# Editing a minibinder against a bacterial four helix bundle protein

The target was a four helix bundle protein from bacteria.

Target sequence: MALDTKTFEELEAWKAGRKLRVFVFRQVVPSLISQKEFSLADQIKRASRSVTANIAEGHGRYHYRDNYKFCSNARGSLTETLDHLIVCEDDELIAPSIISEARTLFETALKILNGYMSWLERSAKIANAKPRP

Starting minibinder: SFSKEEILRDPVLGAAYRYLSELKAAMRAGDIEALERIRERARRERAEAEAASGSSSEYEAEDGRMLFTFLEKVERSIDEELARLRS

In silico complex, binder last:
């Protein structure tokens, strides 16, 4: 990581998604591995990484509309991460307290991501308000 | 659903799958020599995982930390089993 240079890392949506990803990697995936739930571990690992990757890629786009599309994909991955956590809960693979904390991190990430996407949508409208010939 | 090939390609899950399969076979057979070979490999790979955990790549660092912790458990399980087999 470059010294004193931050890009997408300063986005609250990226930070919130990262908190959920780190929690999943530290508190969920190891337990799934110990129970030999390799398929579920793979799915939740990939989904949670896809959240932050999409936010980061969107941030690198010049157009607000392109950024918004990547954030939409990130929201889909965030929802997929929750679905896998629900499977963990339904199959009693993970302690209820861990699932409850993951849900709180999910809800925070979703709220912040939705706010960011609303901002992007408004910004896209402003950028398009000055038509060219 | 995910394929076994996809799991085996994952740096952490692939390693975990292979180690758990080998341990199961070695422990069922009481194969001291196999257990010692697995422990030596785990110790070497745990050192590599420790180095990877310091990577500037977040994904590599995350995988390194997970693999390091998993391999510690592998080594402990082998130590316990060797103690049982030798007593």
């Amino acid at each position: 990581m470059a010294l004193d240079t931050k890009t997408f890392e300063e986005l609250e949506a990226w930070k919130a998604g990262r908190k959920l990803r780190v929690f999943v990697f530290r508190q969920v995936v190891p337990s799934l591995i110990s129970q030999k739930e390799f398929s579920l571990a793979d799915q939740i690992k990939r989904a949670s990484r896809s959240v932050t990757a999409n936010i980061a890629e969107g941030h690198g786009r010049y157009h607000y509309r392109d950024n918004y599309k990547f954030c939409s994909n990130a929201r889909g991955s965030l929802t997929e991460t929750l679905d896998h956590l629900i499977v963990c809960e339904d199959d009693e693979l993970i302690a209820p307290s861990i699932i409850s904390e993951a849900r709180t991190l999910f809800e925070t990430a979703l709220k912040i991501l939705n706010g960011y996407m609303s901002w992007l949508e408004r910004s896209a409208k402003i950028a398009n308000a000055k038509p060219r010939p | 659903s995910f394929s076994k090939e996809e799991i085996l390609r994952d740096p952490v899950l692939g390693a975990a799958y292979r180690y758990l399969s080998e341990l199961k076979a070695a422990m069922r057979a009481g194969d001291i020599e196999a257990l010692e070979r697995i422990r030596e490999r785990a110790r070497r790979e745990r050192a590599e995982a420790e180095a990877a955990s310091g990577s500037s790549s977040e994904y590599e660092a995350e995988d390194g930390r997970m693999l390091f912790t998993f391999l510690e458990k592998v080594e402990r399980s082998i130590d316990e089993e060797l103690a049982r087999l030798r007593s």

All structures and binding effects here were computed, and none should be taken as an experimental finding.

## Trial 1: Y59->E

Binder Y59, on helix 4, lay against target R49, and each hydrogen-bonded to the other's backbone. The prediction for Y59->E against the target was strongly unfavorable. The binder could no longer be placed reliably. Glutamate complements arginine in charge, but that apparently could not replace tyrosine's ring and reach.

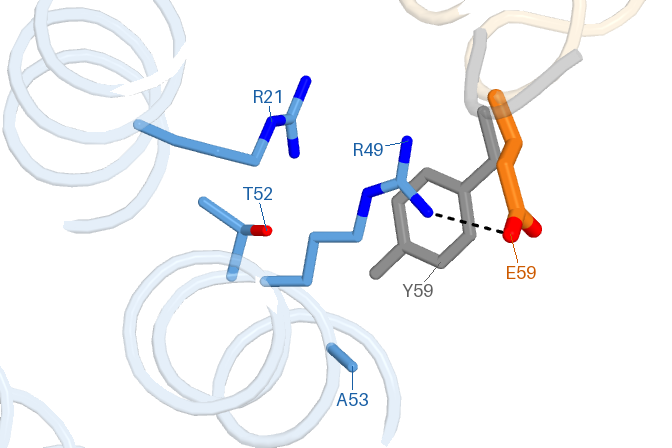
Y59->E with target R21, R49, T52 and A53, showing the old side chain in gray, the new one in orange and target residues in blue. Only one of the repeated predictions is pictured each time, with dashes for its possible hydrogen bonds; the text follows the consensus of the predictions, so the two can differ.

## Trial 2: E58->R

Binder E58, on helix 4, rested on target R18 and formed salt bridges with R18 and R21. Predicted affinity with E58->R declined from the incumbent's. R58 sat near target R21, probably trading attraction for repulsion. Binder I7 also lost its contact with target D42, and the backbone of binder Y59 lost its hydrogen bond to target R49.

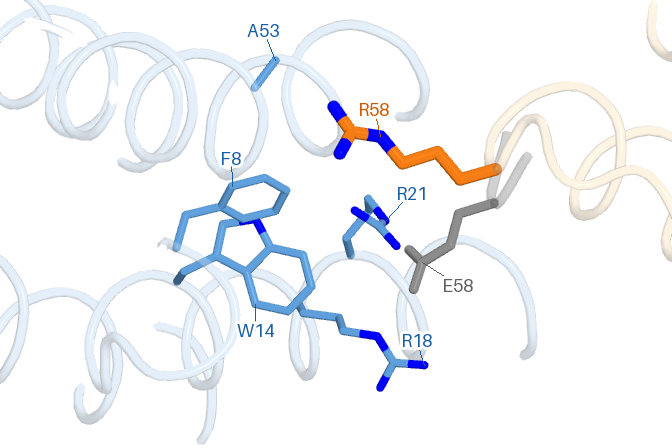
E58->R with target F8, W14, R18, R21 and A53.

## Trial 3: E58->Q

This edit put a neutral amide where binder E58 paired with target R18 and R21. Owing to E58->Q, the modelled complex weakened. Q58 only grazed target F8, W14 and R21. Elsewhere, binder L20 left target F38, and binder K24 approached the like-charged target K36. Since glutamine is close to glutamate in size, the negative charge seemed to be what mattered.

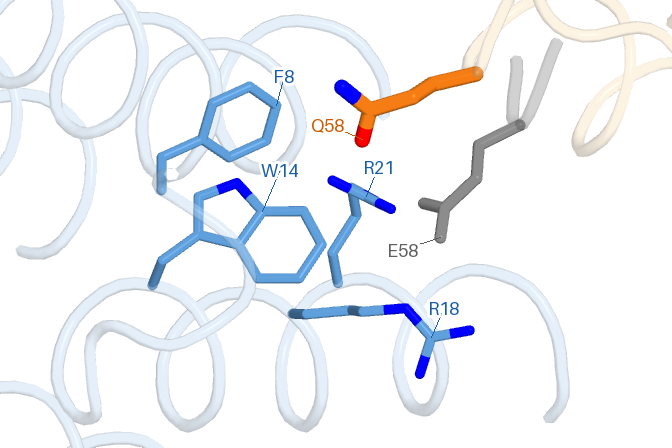
E58->Q with target F8, W14, R18 and R21.

## Trial 4: D63->Y

Binder D63, on helix 4, made salt bridges with target K45 and R49. Predicted affinity after D63->Y stood far below the incumbent's. No dependable binding arrangement emerged. Losing both charge pairs was a likely cause, though the bulky ring may also have crowded the site.

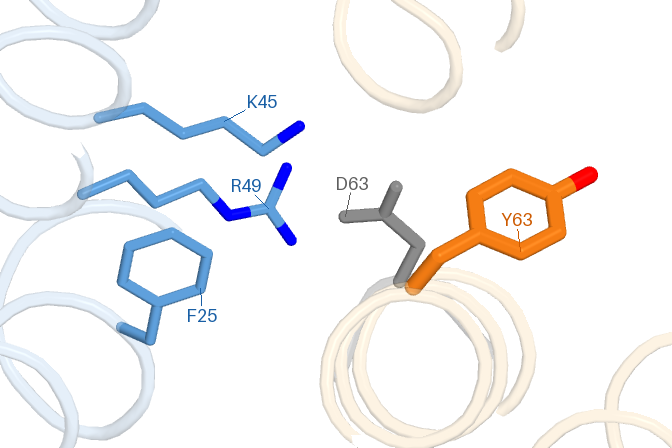
D63->Y laid onto the earlier pose, with target F25, K45 and R49.

## Trial 5: F2->Y

Binder F2, on helix 1, only brushed target S39. In this model, F2->Y appeared to leave the binder no better or worse at binding. Y2 settled against target Q43, but this seemingly peripheral contact added little, and the edit was not kept.

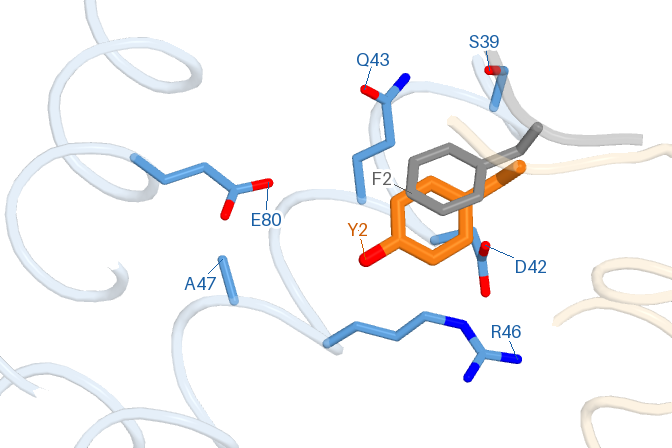
F2->Y with target S39, D42, Q43, R46, A47 and E80.

## Trial 6: E62->D

Binder E62, on helix 4, formed salt bridges with target R21 and R49 and leaned on F25. As for E62->D, the binder was predicted to hold the target more loosely. Its placement became uncertain. Aspartate keeps the charge but is one methylene shorter, so it may have failed to reach both arginines.

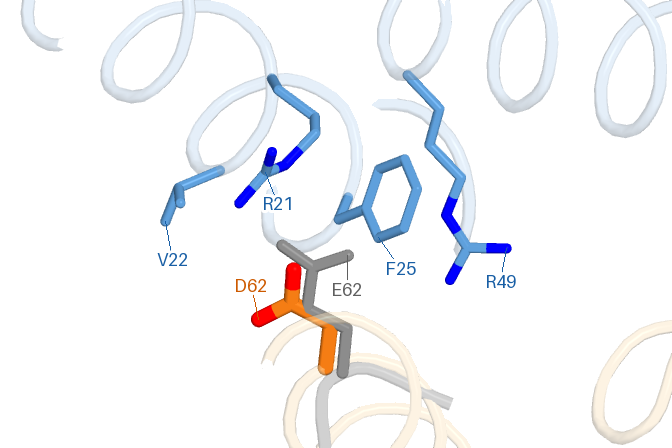
E62->D with target R21, V22, F25 and R49.

## Trial 7: E62->A

Here binder E62, which touched target R21, F25 and R49, was cut back to a methyl side chain. E62->A was computed to be highly unfavorable for binding. The model found no convincing complex. The penalty was larger than with aspartate, plausibly because both charge and reach were gone.

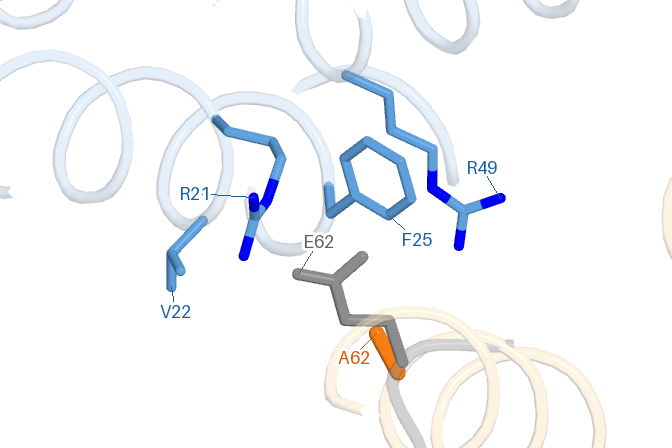
E62->A laid onto the earlier pose, with target R21, V22, F25 and R49.

## Trial 8: E62->S

Serine placed a small polar group where binder E62 bridged target R21 and R49. Expected affinity with E62->S showed a steep decline from the incumbent's. The docking was again unresolved. Together, the substitutions suggested that this position needed a negative charge at glutamate's length.

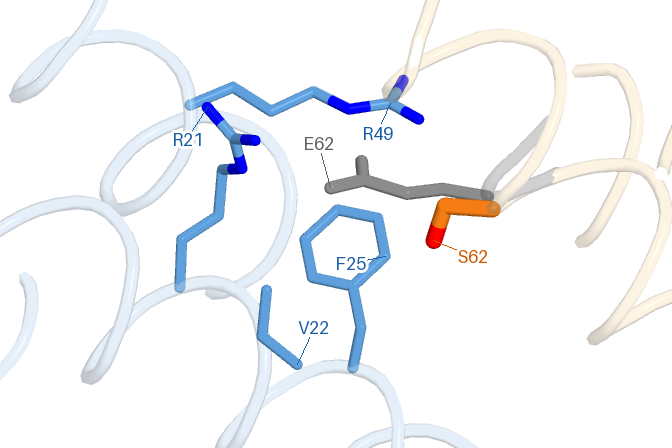
E62->S laid onto the earlier pose, with target R21, V22, F25 and R49.

## Trial 9: Y17->P

Binder Y17, on helix 2, sat against target F38. Owing to Y17->P, the predicted complex weakened greatly. No trustworthy pose remained. Proline removes the aromatic surface and tends to break helices, and either effect could have been responsible.

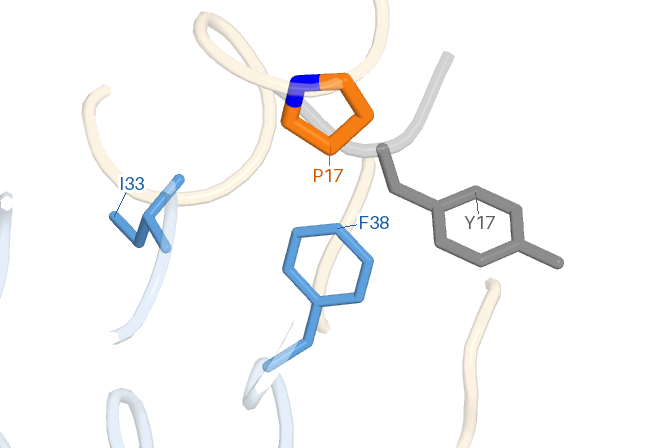
Y17->P with target I33 and F38.

## Trial 10: L13->K

Binder L13, on helix 2, nestled among target I33, A41 and D42. Computed affinity after L13->K fell far below the incumbent's. The binder had no well-defined position on the target. Despite the nearby acid, burying a charge against I33 and A41 was probably costly. The starting design remained the incumbent.

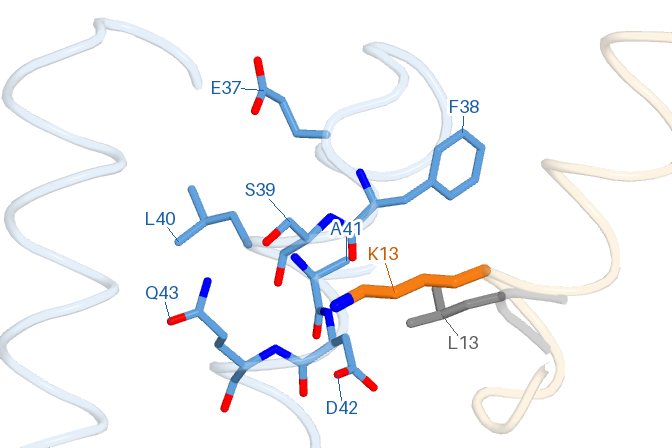
L13->K laid onto the earlier pose, with target residues including F38, A41 and D42.

## Trial 11: E6->N

Binder E6, on helix 1, lay against target R46 in a salt bridge, but was also near the negative target D42. In this model, E6->N appeared to make the binder better at binding. N6 kept the packing against R46 and hydrogen-bonded to it. Relief of repulsion from D42 may have outweighed the lost salt bridge. This design became the incumbent.

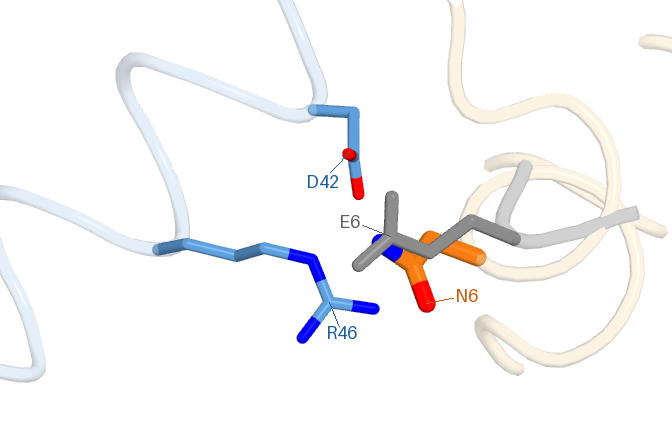
E6->N with target D42 and R46.

## Trial 12: M66->L

Binder M66, on helix 4, contacted target F25 and V29. With M66->L, the binder was predicted to grip the target more tightly. L66 retained both contacts and added target P30. The branched, less flexible leucine probably fitted this nonpolar patch more snugly. The edit was carried forward alongside E6->N.

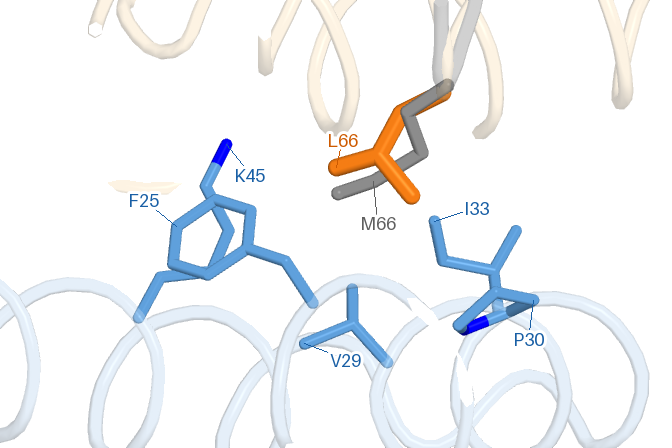
M66->L with target F25, V29, P30, I33 and K45.

## Trial 13: L13->R

In the incumbent, binder L13 touched target I33, F38, A41 and D42. The prediction for L13->R was strongly unfavorable. As with lysine, no reliable pose was found, suggesting that this largely nonpolar site could not accommodate a long, positive side chain.

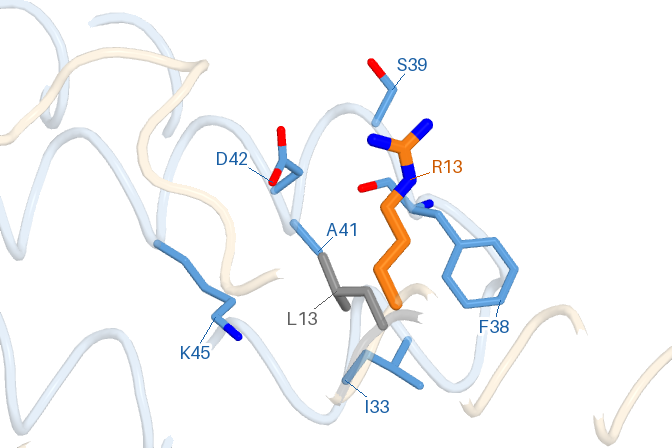
L13->R laid onto the earlier pose, with target I33, F38, S39, A41, D42 and K45.

## Trial 14: A16->L

Binder A16, on helix 2, presented its methyl group to target F38. Modelled affinity with A16->L dropped sharply from the incumbent's. L16 met target I33 instead, while binder F70 lost I33 and binder L20 lost target K36. The extra bulk seemed to displace neighboring contacts.

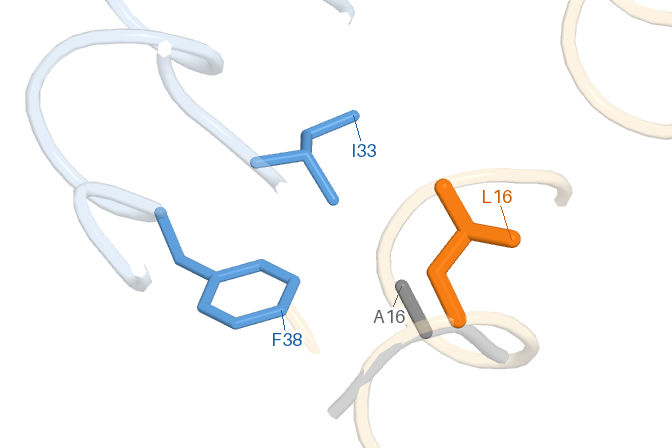
A16->L with target I33 and F38.

## Trial 15: A16->E

This edit introduced an acid where binder A16 met target F38. Owing to A16->E, the computed complex became much weaker. Its geometry was uncertain. Both replacements were larger than alanine, which pointed to limited room, and burying a charge may have added to the cost.

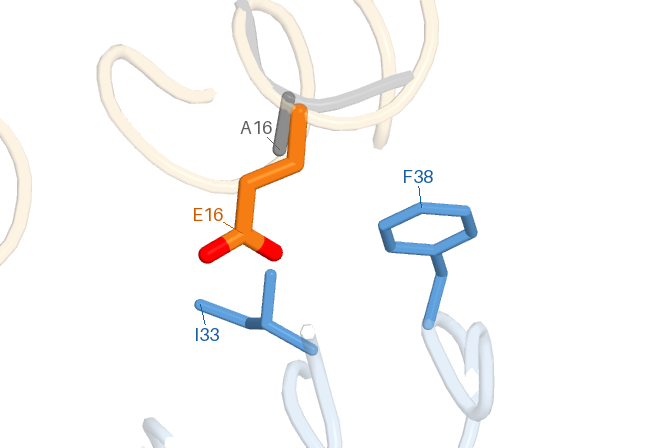
A16->E laid onto the earlier pose, with target I33 and F38.

## Trial 16: Y59->Q

Binder Y59 still lay against target R49 and shared hydrogen bonds with it. Predicted affinity after Y59->Q stood far below the incumbent's. The binder shifted position, with Q59 resting on target W119. Taken with the glutamate result, this suggested that the tyrosine side chain helped anchor helix 4 at R49.

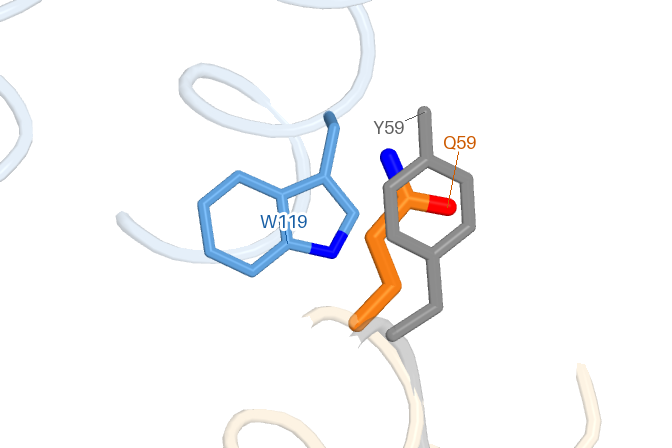
Y59->Q with target W119, the old binder laid onto the new pose.

## Trial 17: L20->S

Binder L20, on helix 2, leaned on target K36 and F38. In this model, L20->S appeared to improve binding. S20 made only glancing contact with those residues, so the contacts did not explain the gain. A small polar group may simply have been easier to accommodate beside the charged loop residue K36. The edit joined the incumbent.

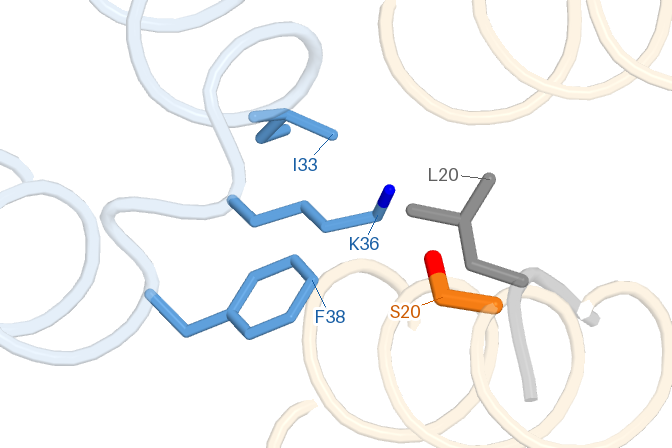
L20->S with target I33, K36 and F38.

## Trial 18: S77->E

Binder S77, on helix 4, had no lasting contact with the target. With S77->E, the binder was expected to bind about as well as the incumbent. E77 likewise found no steady partner, which probably explained the indifference. Serine was retained.

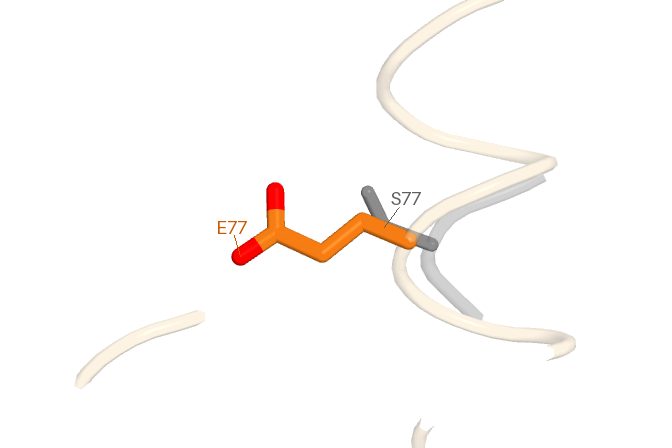
S77->E, with no target residue near enough to be drawn.

## Trial 19: I7->V

Binder I7, on helix 1, touched target F38 and S39. I7->V had essentially no predicted effect on binding. V7 kept F38 and contacted target D42 in place of S39, so either branched side chain seemed adequate. Isoleucine stayed.

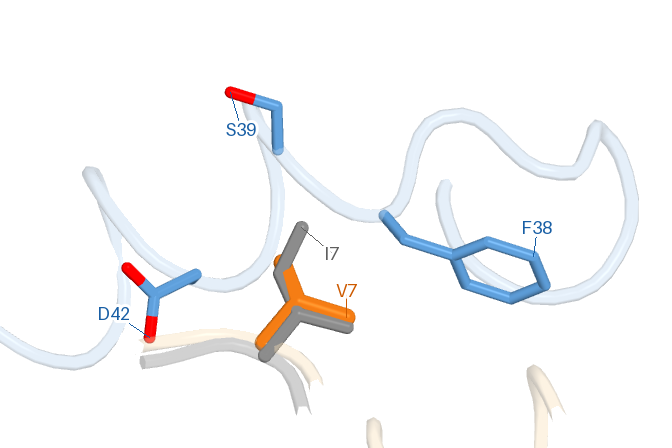
I7->V with target F38, S39 and D42.

## The design with E6->N, M66->L and L20->S

The best design carried these three edits. It was predicted to bind far better than the start, and its interface was modelled with confidence.

Final sequence: SFSKENILRDPVLGAAYRYSSELKAAMRAGDIEALERIRERARRERAEAEAASGSSSEYEAEDGRLLFTFLEKVERSIDEELARLRS

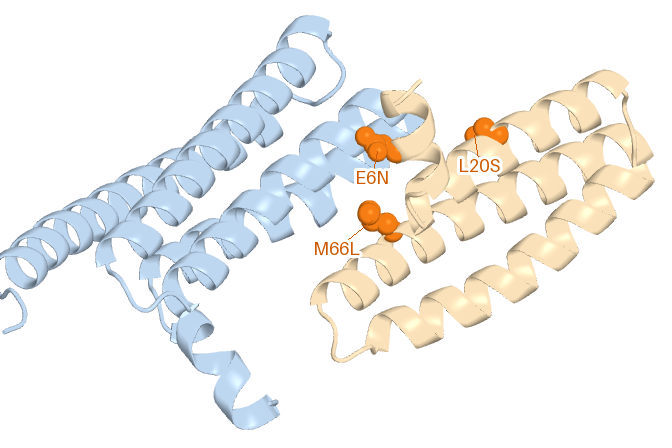
The whole final complex, with the target in pale blue, the binder in pale orange and the side chains changed by E6->N, M66->L and L20->S as orange spheres.

## What this target wanted from a binder

On binder helix 4, the predictions favored acids facing the target's basic residues: E58 for R18 and R21, full-length E62 for R21 and R49, and D63 for K45 and R49. They also favored tyrosine at binder position 59 against target R49, and leucine over methionine at 66 against target F25, V29 and P30.

Around target I33 and F38, the favored binder residues were nonpolar L13, small A16 and aromatic Y17, though the last was compared only with proline. Serine was preferred to leucine at binder position 20. At position 6, neutral asparagine was preferred to an acid near target D42; in the final model it still touched target R46, although without the hydrogen bond. Binder positions 2, 7 and 77 tolerated the single edits tried.

The predictions argued against removing, reversing or shortening those helix 4 acids, exchanging Y59 for a nonaromatic polar residue, placing a positive charge at 13, enlarging 16, or putting proline at 17.